User: The target is pyrimidine/purine nucleoside phosphorylase from Halothiobacillus: MAITHNSYFDGAVQSLAFDFGNAGATVGVLAPGDHVFNLKARETMTVVAGKMFVTINDMAEFPAAAGTTFDAPEGCTLRMRCDVDTAYLCEFH

The starting nanobody, numbered sequentially along its chain, is: DVQLVESGGGVVQPGGSLRLSCVASGYDFSTLHMGWYRQAPGKEREKVAHITRLGSTDYADSAKGRFTISRDESKNTVYLQMNSLRPEDTAAYYCRAIAPFKREDYWGQGTLVTVSS

Modelled complex:
């Protein structure tokens, strides 16, 4: 697969997709904001730089600083809020 | 838009085999995860098998050892080889495509499998 670029929310979230692991991955950046996605496959998210605050479905928001890894289940609503540019690695399953 | 067309369903005796096919079009197949789901009368739709865009597979417990999911990139097709079929495998079988990088999914219309003596 060629490297694929994805852009969301008028460029506020951008990512590059590449072959990695079981099913591929993206590296991406969130600009400051409140970003909501509806997932179809399970994702493993690692924060690389910056910090985000994560809400999965209706559960309590939790912080994820650089170095934090969390799973987002298939079919969930994933909310990622950040106050600074935040870079991540997202692995798909 | 992704279009999914299933084929290969039919009536078979217990212990028999069927191969289901699902041809995907309208999207880059190499970016899709593919899966097979089934729904028996009066039951909820359930996953049977899943194959990621890179070829990693996952199976429901009821399918392990009997069913094999595979994909052929040259034909934009995913297969489900079903062996040692049992009456409880009777269901409508649906192809699912997930575009994980876009966080979208698509479903086929289904193909009926009946296992009876």
């Amino acid at each position: 697969m060629a490297i694929t670029h994805n852009s969301y929310f008028d460029g506020a979230v951008q990512s590059l997709a590449f072959d990695f692991g079981n099913a591929g991955a993206t590296v991406g950046v969130l600009a400051p904001g409140d970003h909501v996605f509806n997932l179809k496959a399970r994702e493993t998210m690692t924060v690389v730089a910056g910090k985000m605050f994560v809400t999965i479905n209706d559960m309590a928001e939790f912080p994820a600083a650089a170095g934090t890894t969390f799973d987002a289940p298939e079919g969930c609503t994933l909310r990622m809020r950040c106050d600074v540019d935040t870079a991540y690695l997202c692995e798909f399953h | 838009d992704v279009q999914l067309v299933e084929s290969g369903g039919g009536v078979v005796q217990p212990g028999g085999s069927l191969r289901l096919s699902c041809v995907a079009s309208g999207y880059d197949f190499s970016t899709l995860h593919m899966g097979w789901y089934r729904q028996a009368p009066g039951k909820e739709r359930e996953k049977v098998a899943h194959i990621t865009r890179l070829g990693s597979t996952d199976y429901a417990d009821s399918a392990k050892g009997r069913f094999t999911i595979s994909r052929d990139e040259s034909k934009n097709t995913v297969y489900l080889q079903m062996n040692s079929l049992r009456p409880e495998d009777t269901a409508a079988y649906y192809c699912r495509a997930i575009a994980p990088f876009k966080r979208e999914d698509y479903w086929g219309q289904g193909t009926l499998v009946t296992v009876s003596s």

All structures and effects on binding discussed here come from computer modelling, not from measurement.

What does R103Y do in the nanobody's CDR3?

Advisor: R103Y is predicted to improve binding greatly. The arginine lies against the target's F37 and forms a salt bridge with E43. The tyrosine still reaches both, now hydrogen bonding to E43, and adds contacts with the target's Y8, L39 and F92, while the binder's F101 lets go of target G24. An aromatic ring probably suits this largely hydrophobic patch better than a flexible, charged chain, and its hydroxyl can still satisfy the glutamate. This mutant becomes the reference.

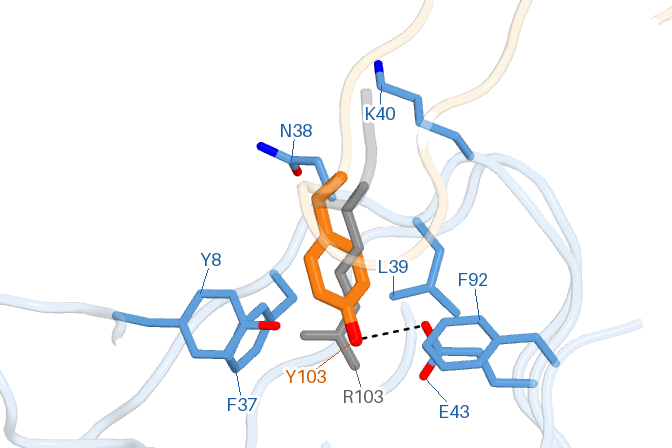
R103Y near target Y8, F37, L39, E43 and F92, with the old side chain gray, the new one orange and the target's residues blue. Only one of the repeated predictions is pictured each time, with dashes for its possible hydrogen bonds; only those that persist from model to model count as bonds in the text.

User: What about D105R, further along CDR3?

Advisor: It ranks far lower than the reference. The binder's D105 rests against the target's K40 and forms a salt bridge with it, whereas the arginine mutant has no reliable predicted binding mode. Reversing the charge likely turns an attraction to that lysine into a repulsion. D105 stays.

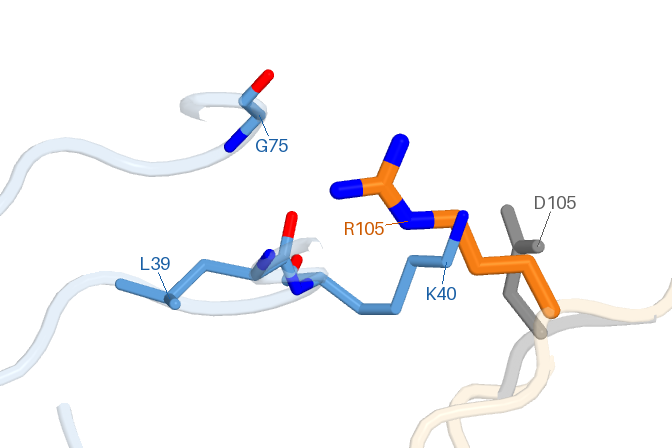
D105R laid onto the reference pose, beside target L39, K40 and G75.

User: How does I98Y fare, in the same loop?

Advisor: I98Y is predicted to be deleterious. The isoleucine touches the target's K40, and the tyrosine touches both K40 and A41, but its neighbours pay a price. The binder's R96 trades its salt bridge with target E74 for a hydrogen bond to the backbone of K40, and Y103 loses target F92. Binder F101 gains target N6, while R53 leaves target A23. The bulkier ring may nudge the loop out of its preferred fit, so I98 is kept.

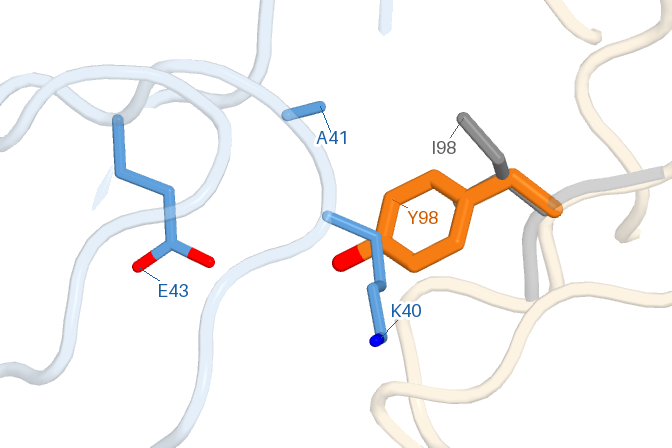
I98Y with target K40, A41 and E43.

User: And Y103S?

Advisor: This edit is predicted to impair binding severely. Serine retains a hydroxyl but has no ring to cover the target's Y8, F37, L39 and F92, and is probably too short to reach E43. The mutant cannot be placed on the target with confidence, and Y103 stays.

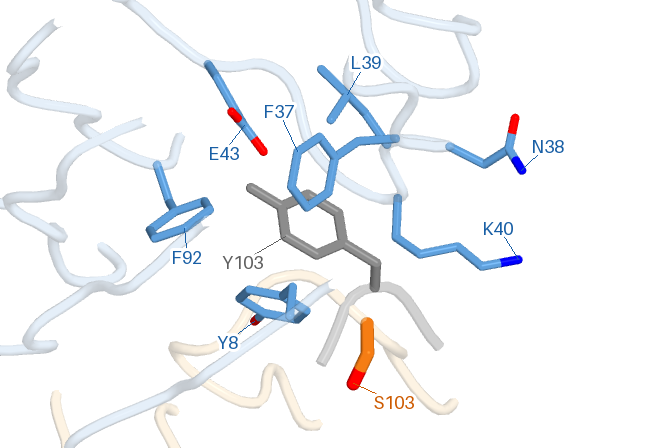
Y103S among target Y8, F37, L39, E43 and F92.

User: What happens with S30I in CDR1?

Advisor: S30I is predicted to be neutral. Neither serine nor isoleucine makes a consistent contact with the target here, so the added hydrophobic surface seems to have nothing to rest on. The reference is unchanged.

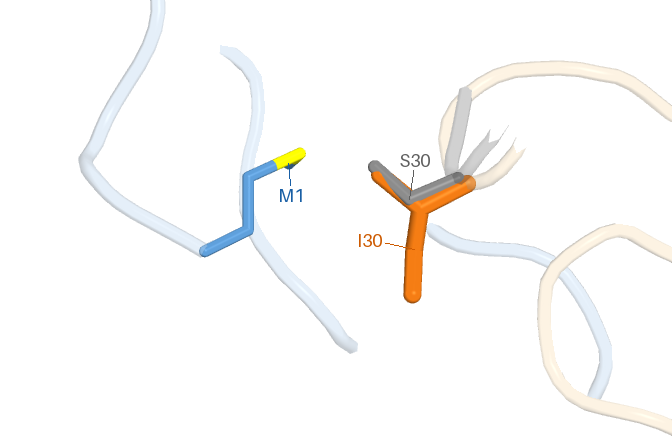
S30I shown with target M1.

User: What is the effect of K102Q/Y103G in CDR3?

Advisor: The pair ranks far below the reference. The binder's K102 only grazes the target's N6, while Y103 fills the patch around target F37 and bonds to E43. With both replaced, no dependable pose emerges. Removing the tyrosine side chain is the likelier cause, given the result with serine, though K102Q is not tested alone. Neither edit is kept.

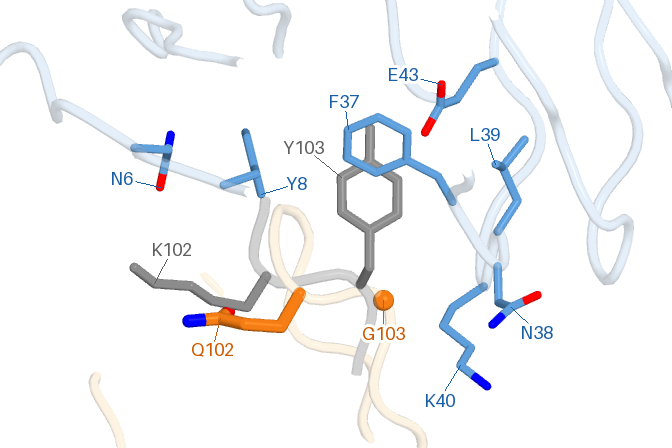
K102Q/Y103G overlaid on the reference pose, with target N6, Y8, F37, L39 and E43.

User: How about Y103E?

Advisor: Y103E is predicted to be strongly deleterious, and the mutant's position on the target is uncertain. Glutamate gives up the ring's packing and would bring a negative charge close to the target's E43, which the tyrosine hydrogen bonds to. Both changes plausibly count against it, and the reference stands.

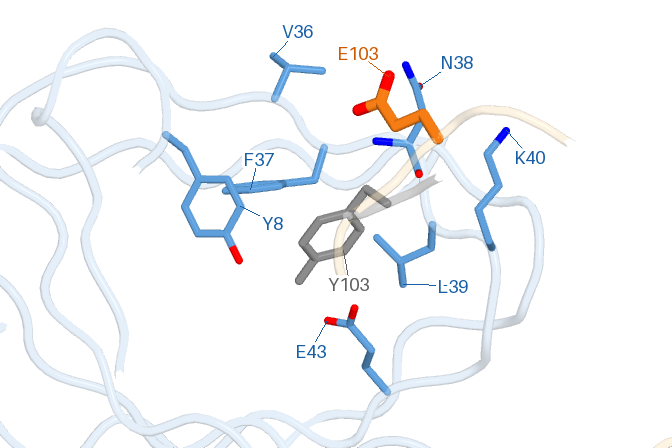
Y103E superimposed on the reference pose, near target Y8, F37, L39 and E43.

User: What does P100L/F101Y do in CDR3?

Advisor: Together these edits are predicted to be beneficial. Leucine sits on the target's F92, as proline does. Tyrosine preserves the phenylalanine's contacts with target A17, T26 and F92 and its backbone hydrogen bond to Y8, and also reaches N6. Elsewhere, the binder's H33 gains a hydrogen bond to the backbone of target H93, while R53 loses target M1 and Y103 loses target F92.

Leucine may relax the loop, and the tyrosine's hydroxyl may suit the polar edge of the site, but neither edit can be credited separately. Both enter the reference.

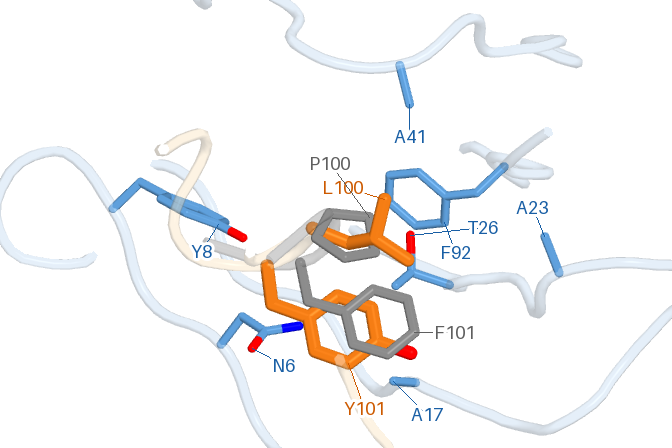
P100L/F101Y with target N6, Y8, A17, T26 and F92.

User: And L100N/Y101E at those same positions?

Advisor: That combination ranks much lower. N100 still meets the target's F92, and E101 keeps target N6, A17, F92 and the backbone bond to Y8, but loses T26. The binder's H33 and R53 give up target H93 and A23 respectively, while its T31 and R53 pick up target M1 and its K102 bonds to target N6. Much of the footprint survives, so the likely problem is chemistry: polar and charged groups now lie against nonpolar side chains. The reference keeps L100 and Y101.

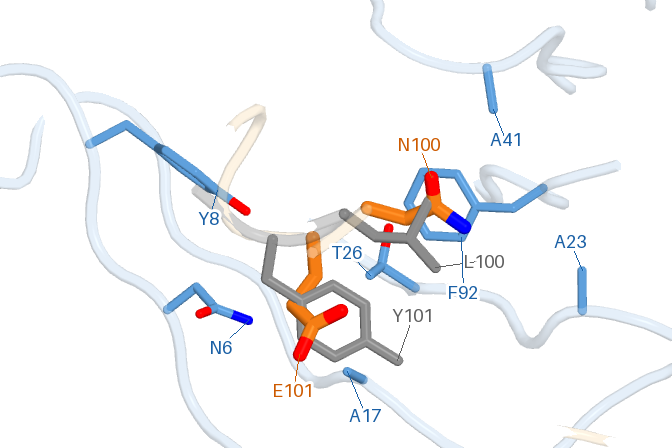
L100N/Y101E alongside target N6, Y8, A17, T26 and F92.

User: What does Y103N give?

Advisor: A large predicted loss of binding. Asparagine hydrogen bonds to the backbone of the target's N38 and K40 and still touches L39, but abandons Y8, F37 and E43. The binder's T52 and S56 also lose their hold on target N22, and Y101 leaves target N6, though I98 gains target A41. The new hydrogen bonds apparently cannot replace a well-seated ring, so Y103 remains.

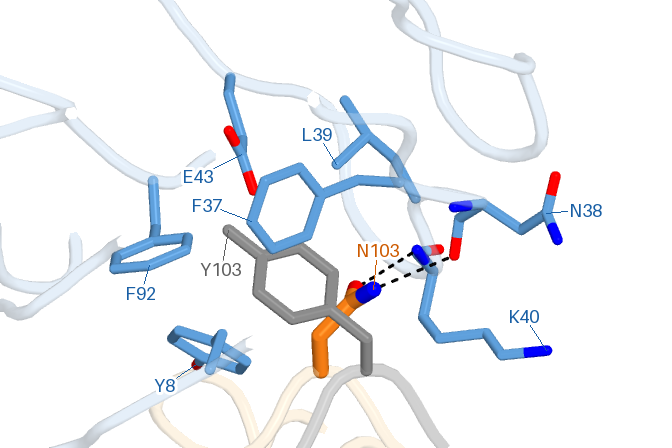
Y103N with target Y8, F37, N38, L39, K40 and E43.

User: What about H33S in CDR1?

Advisor: H33S is predicted to improve binding. The histidine presses on the target's A23 and hydrogen bonds to the backbone of H93, whereas serine merely brushes A23. The gains appear elsewhere: the binder's T52 settles against target N22, R53 bonds to the backbone of target A23, and Y103 recovers target F92. A smaller side chain may let CDR2 sit closer, which would outweigh the lost bond. This mutant is the new reference.

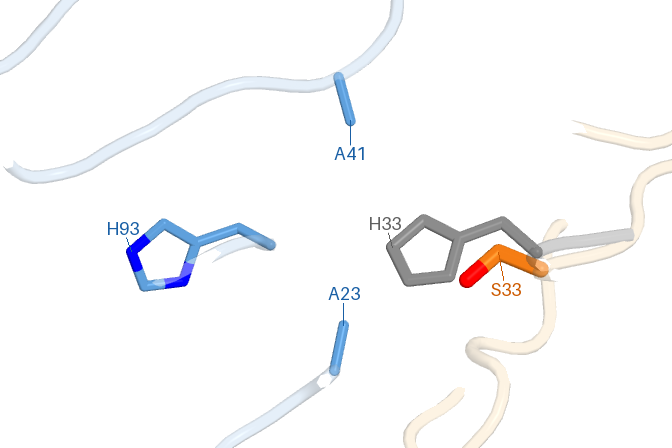
H33S near target A23, A41 and H93.

User: How does Y103T compare?

Advisor: It ranks far lower, with no trustworthy pose. Threonine offers a hydroxyl and a methyl group, but both sit close to the backbone. It probably cannot span the target's Y8, F37, L39 and F92 or reach E43 as tyrosine does. The edit is dropped.

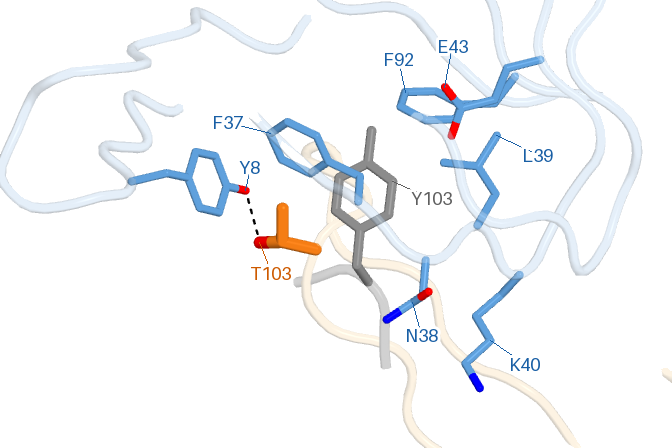
Y103T among target Y8, F37, L39, E43 and F92.

User: And Y103L?

Advisor: Leucine here is predicted to impair binding sharply, and no convincing complex forms in the prediction. It is hydrophobic, but lacks the tyrosine's flat face for the target's aromatic residues and its hydroxyl for target E43. Hydrophobicity alone therefore seems insufficient, and Y103 stays.

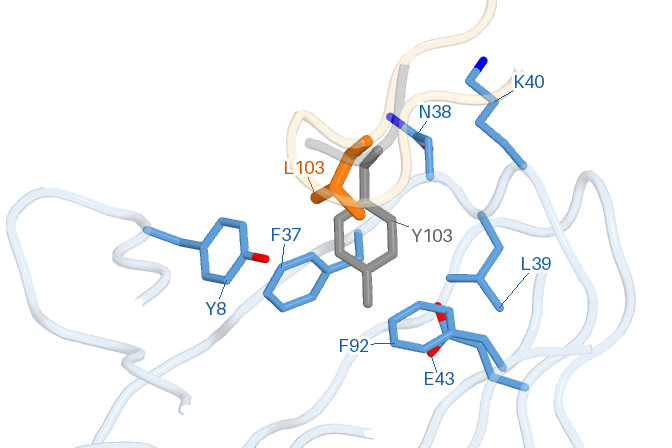
Y103L placed on the reference pose, with target Y8, F37, L39, E43 and F92.

User: What comes of L100Y/Y101D?

Advisor: This pair is predicted to be highly deleterious. Y100 lies on the target's F92, much as leucine does. D101 hydrogen bonds to target N6 and retains A17 and the backbone bond to Y8, but no longer touches T26 or F92. The binder's R53 also loses its bond to the backbone of target A23. A short acid seems a poor substitute for the ring at 101, although Y100 could share the blame. Neither edit is carried forward.

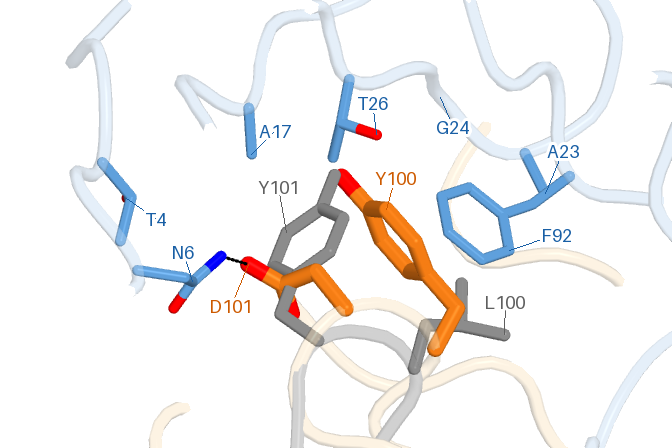
L100Y/Y101D beside target N6, A17, T26 and F92.

User: What does S56L do in CDR2?

Advisor: The predicted binding is essentially unchanged. Serine and leucine both rest against the target's N22, and the larger side chain finds no further partner. This polar loop residue probably offers little hydrophobic surface to bury. The reference keeps S56.

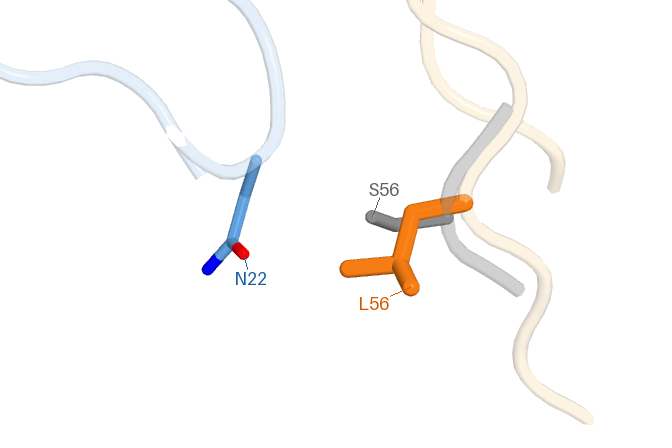
S56L next to target N22.

User: How does Y103V fare?

Advisor: Y103V ranks far below the reference, and its binding mode is left unresolved. Valine is short and branched, so it would likely leave much of the patch around the target's F37 and L39 uncovered, and its side chain cannot hydrogen bond to E43. Tyrosine is retained.

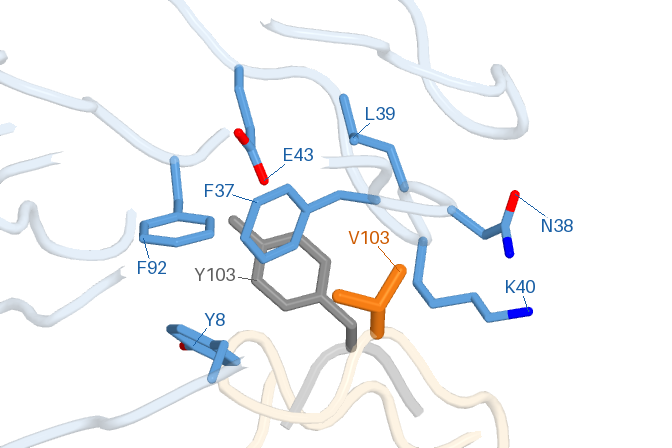
Y103V overlaid on the reference pose, near target Y8, F37, L39, E43 and F92.

User: What about I98L/Y101E?

Advisor: These edits are predicted to impair binding heavily. The nanobody shifts on the target, with position 98 moving from target K40 to F92. E101 leaves target A17, T26 and F92 for T4, H5 and S15, while keeping N6 and the backbone bond to Y8. The binder's K47 loses its salt bridge with target E74, and T52 trades target N22 for D19, as the binder's S33 and H50 engage target A23.

Every mutant with an acid at 101 ranks far lower, which points to the loss of the ring, but each carries a second edit. The reference stays as it is.

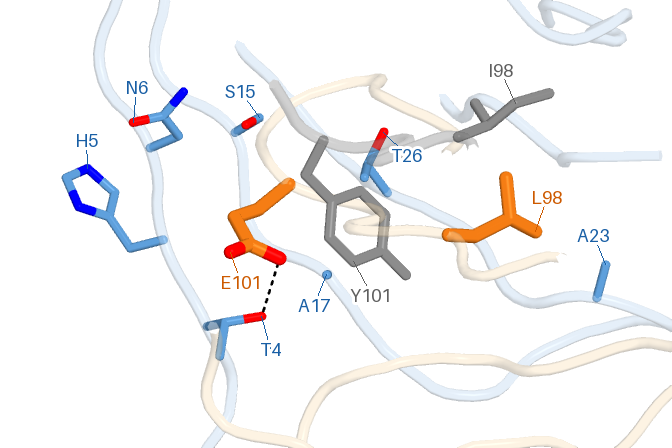
I98L/Y101E with target T4, H5, N6, S15, A17 and T26.

User: And S56Q?

Advisor: S56Q is predicted to be neutral. Glutamine touches the target's N22 just as serine does, and its amide adds no hydrogen bond. With leucine giving the same outcome, the position appears tolerant. The edit is not kept.

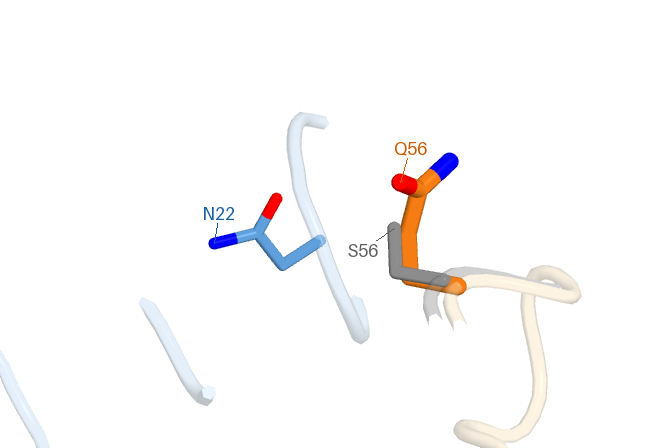
S56Q beside target N22.

User: Which design ranks highest overall?

Advisor: The one carrying H33S/P100L/F101Y/R103Y. It ranks far above the starting nanobody, and its interface is predicted with confidence.

Its sequence is: DVQLVESGGGVVQPGGSLRLSCVASGYDFSTLSMGWYRQAPGKEREKVAHITRLGSTDYADSAKGRFTISRDESKNTVYLQMNSLRPEDTAAYYCRAIALYKYEDYWGQGTLVTVSS

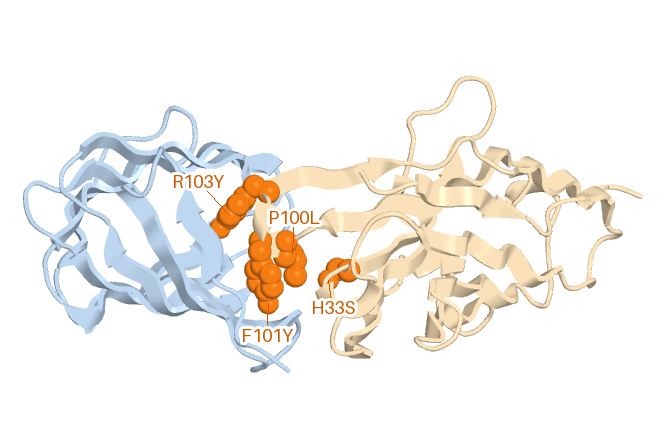
The whole final complex, with the target pale blue, the binder pale orange and the side chains that differ from the start as orange spheres.

User: What does this target want from a binder?

Advisor: The predictions favor two aromatic anchors in CDR3. The clearest is tyrosine at 103, which covers the target's Y8, F37, L39 and F92 and hydrogen bonds to E43. Every small, aliphatic or charged alternative tried ranks far lower, though no other aromatic is tested there. Position 101 appears to want a ring over target A17, T26 and F92, with its backbone bonded to Y8. Tyrosine there, paired with leucine at 100, ranks best.

Around these anchors, the modelled interface matches charges: binder D105 with target K40, binder K47 and R96 with target E74, and binder R53 with target D19. Only the first pair is probed directly. The predictions also favor isoleucine over tyrosine at 98, and serine over histidine at 33, which seems to let the binder's T52, R53 and L54 nestle against target N22 and A23. Positions 30 and 56 are indifferent to the edits tried.

The predictions argue against giving up the ring at 103, placing an acid at 101, adding bulk at 98 or putting a positive charge at 105.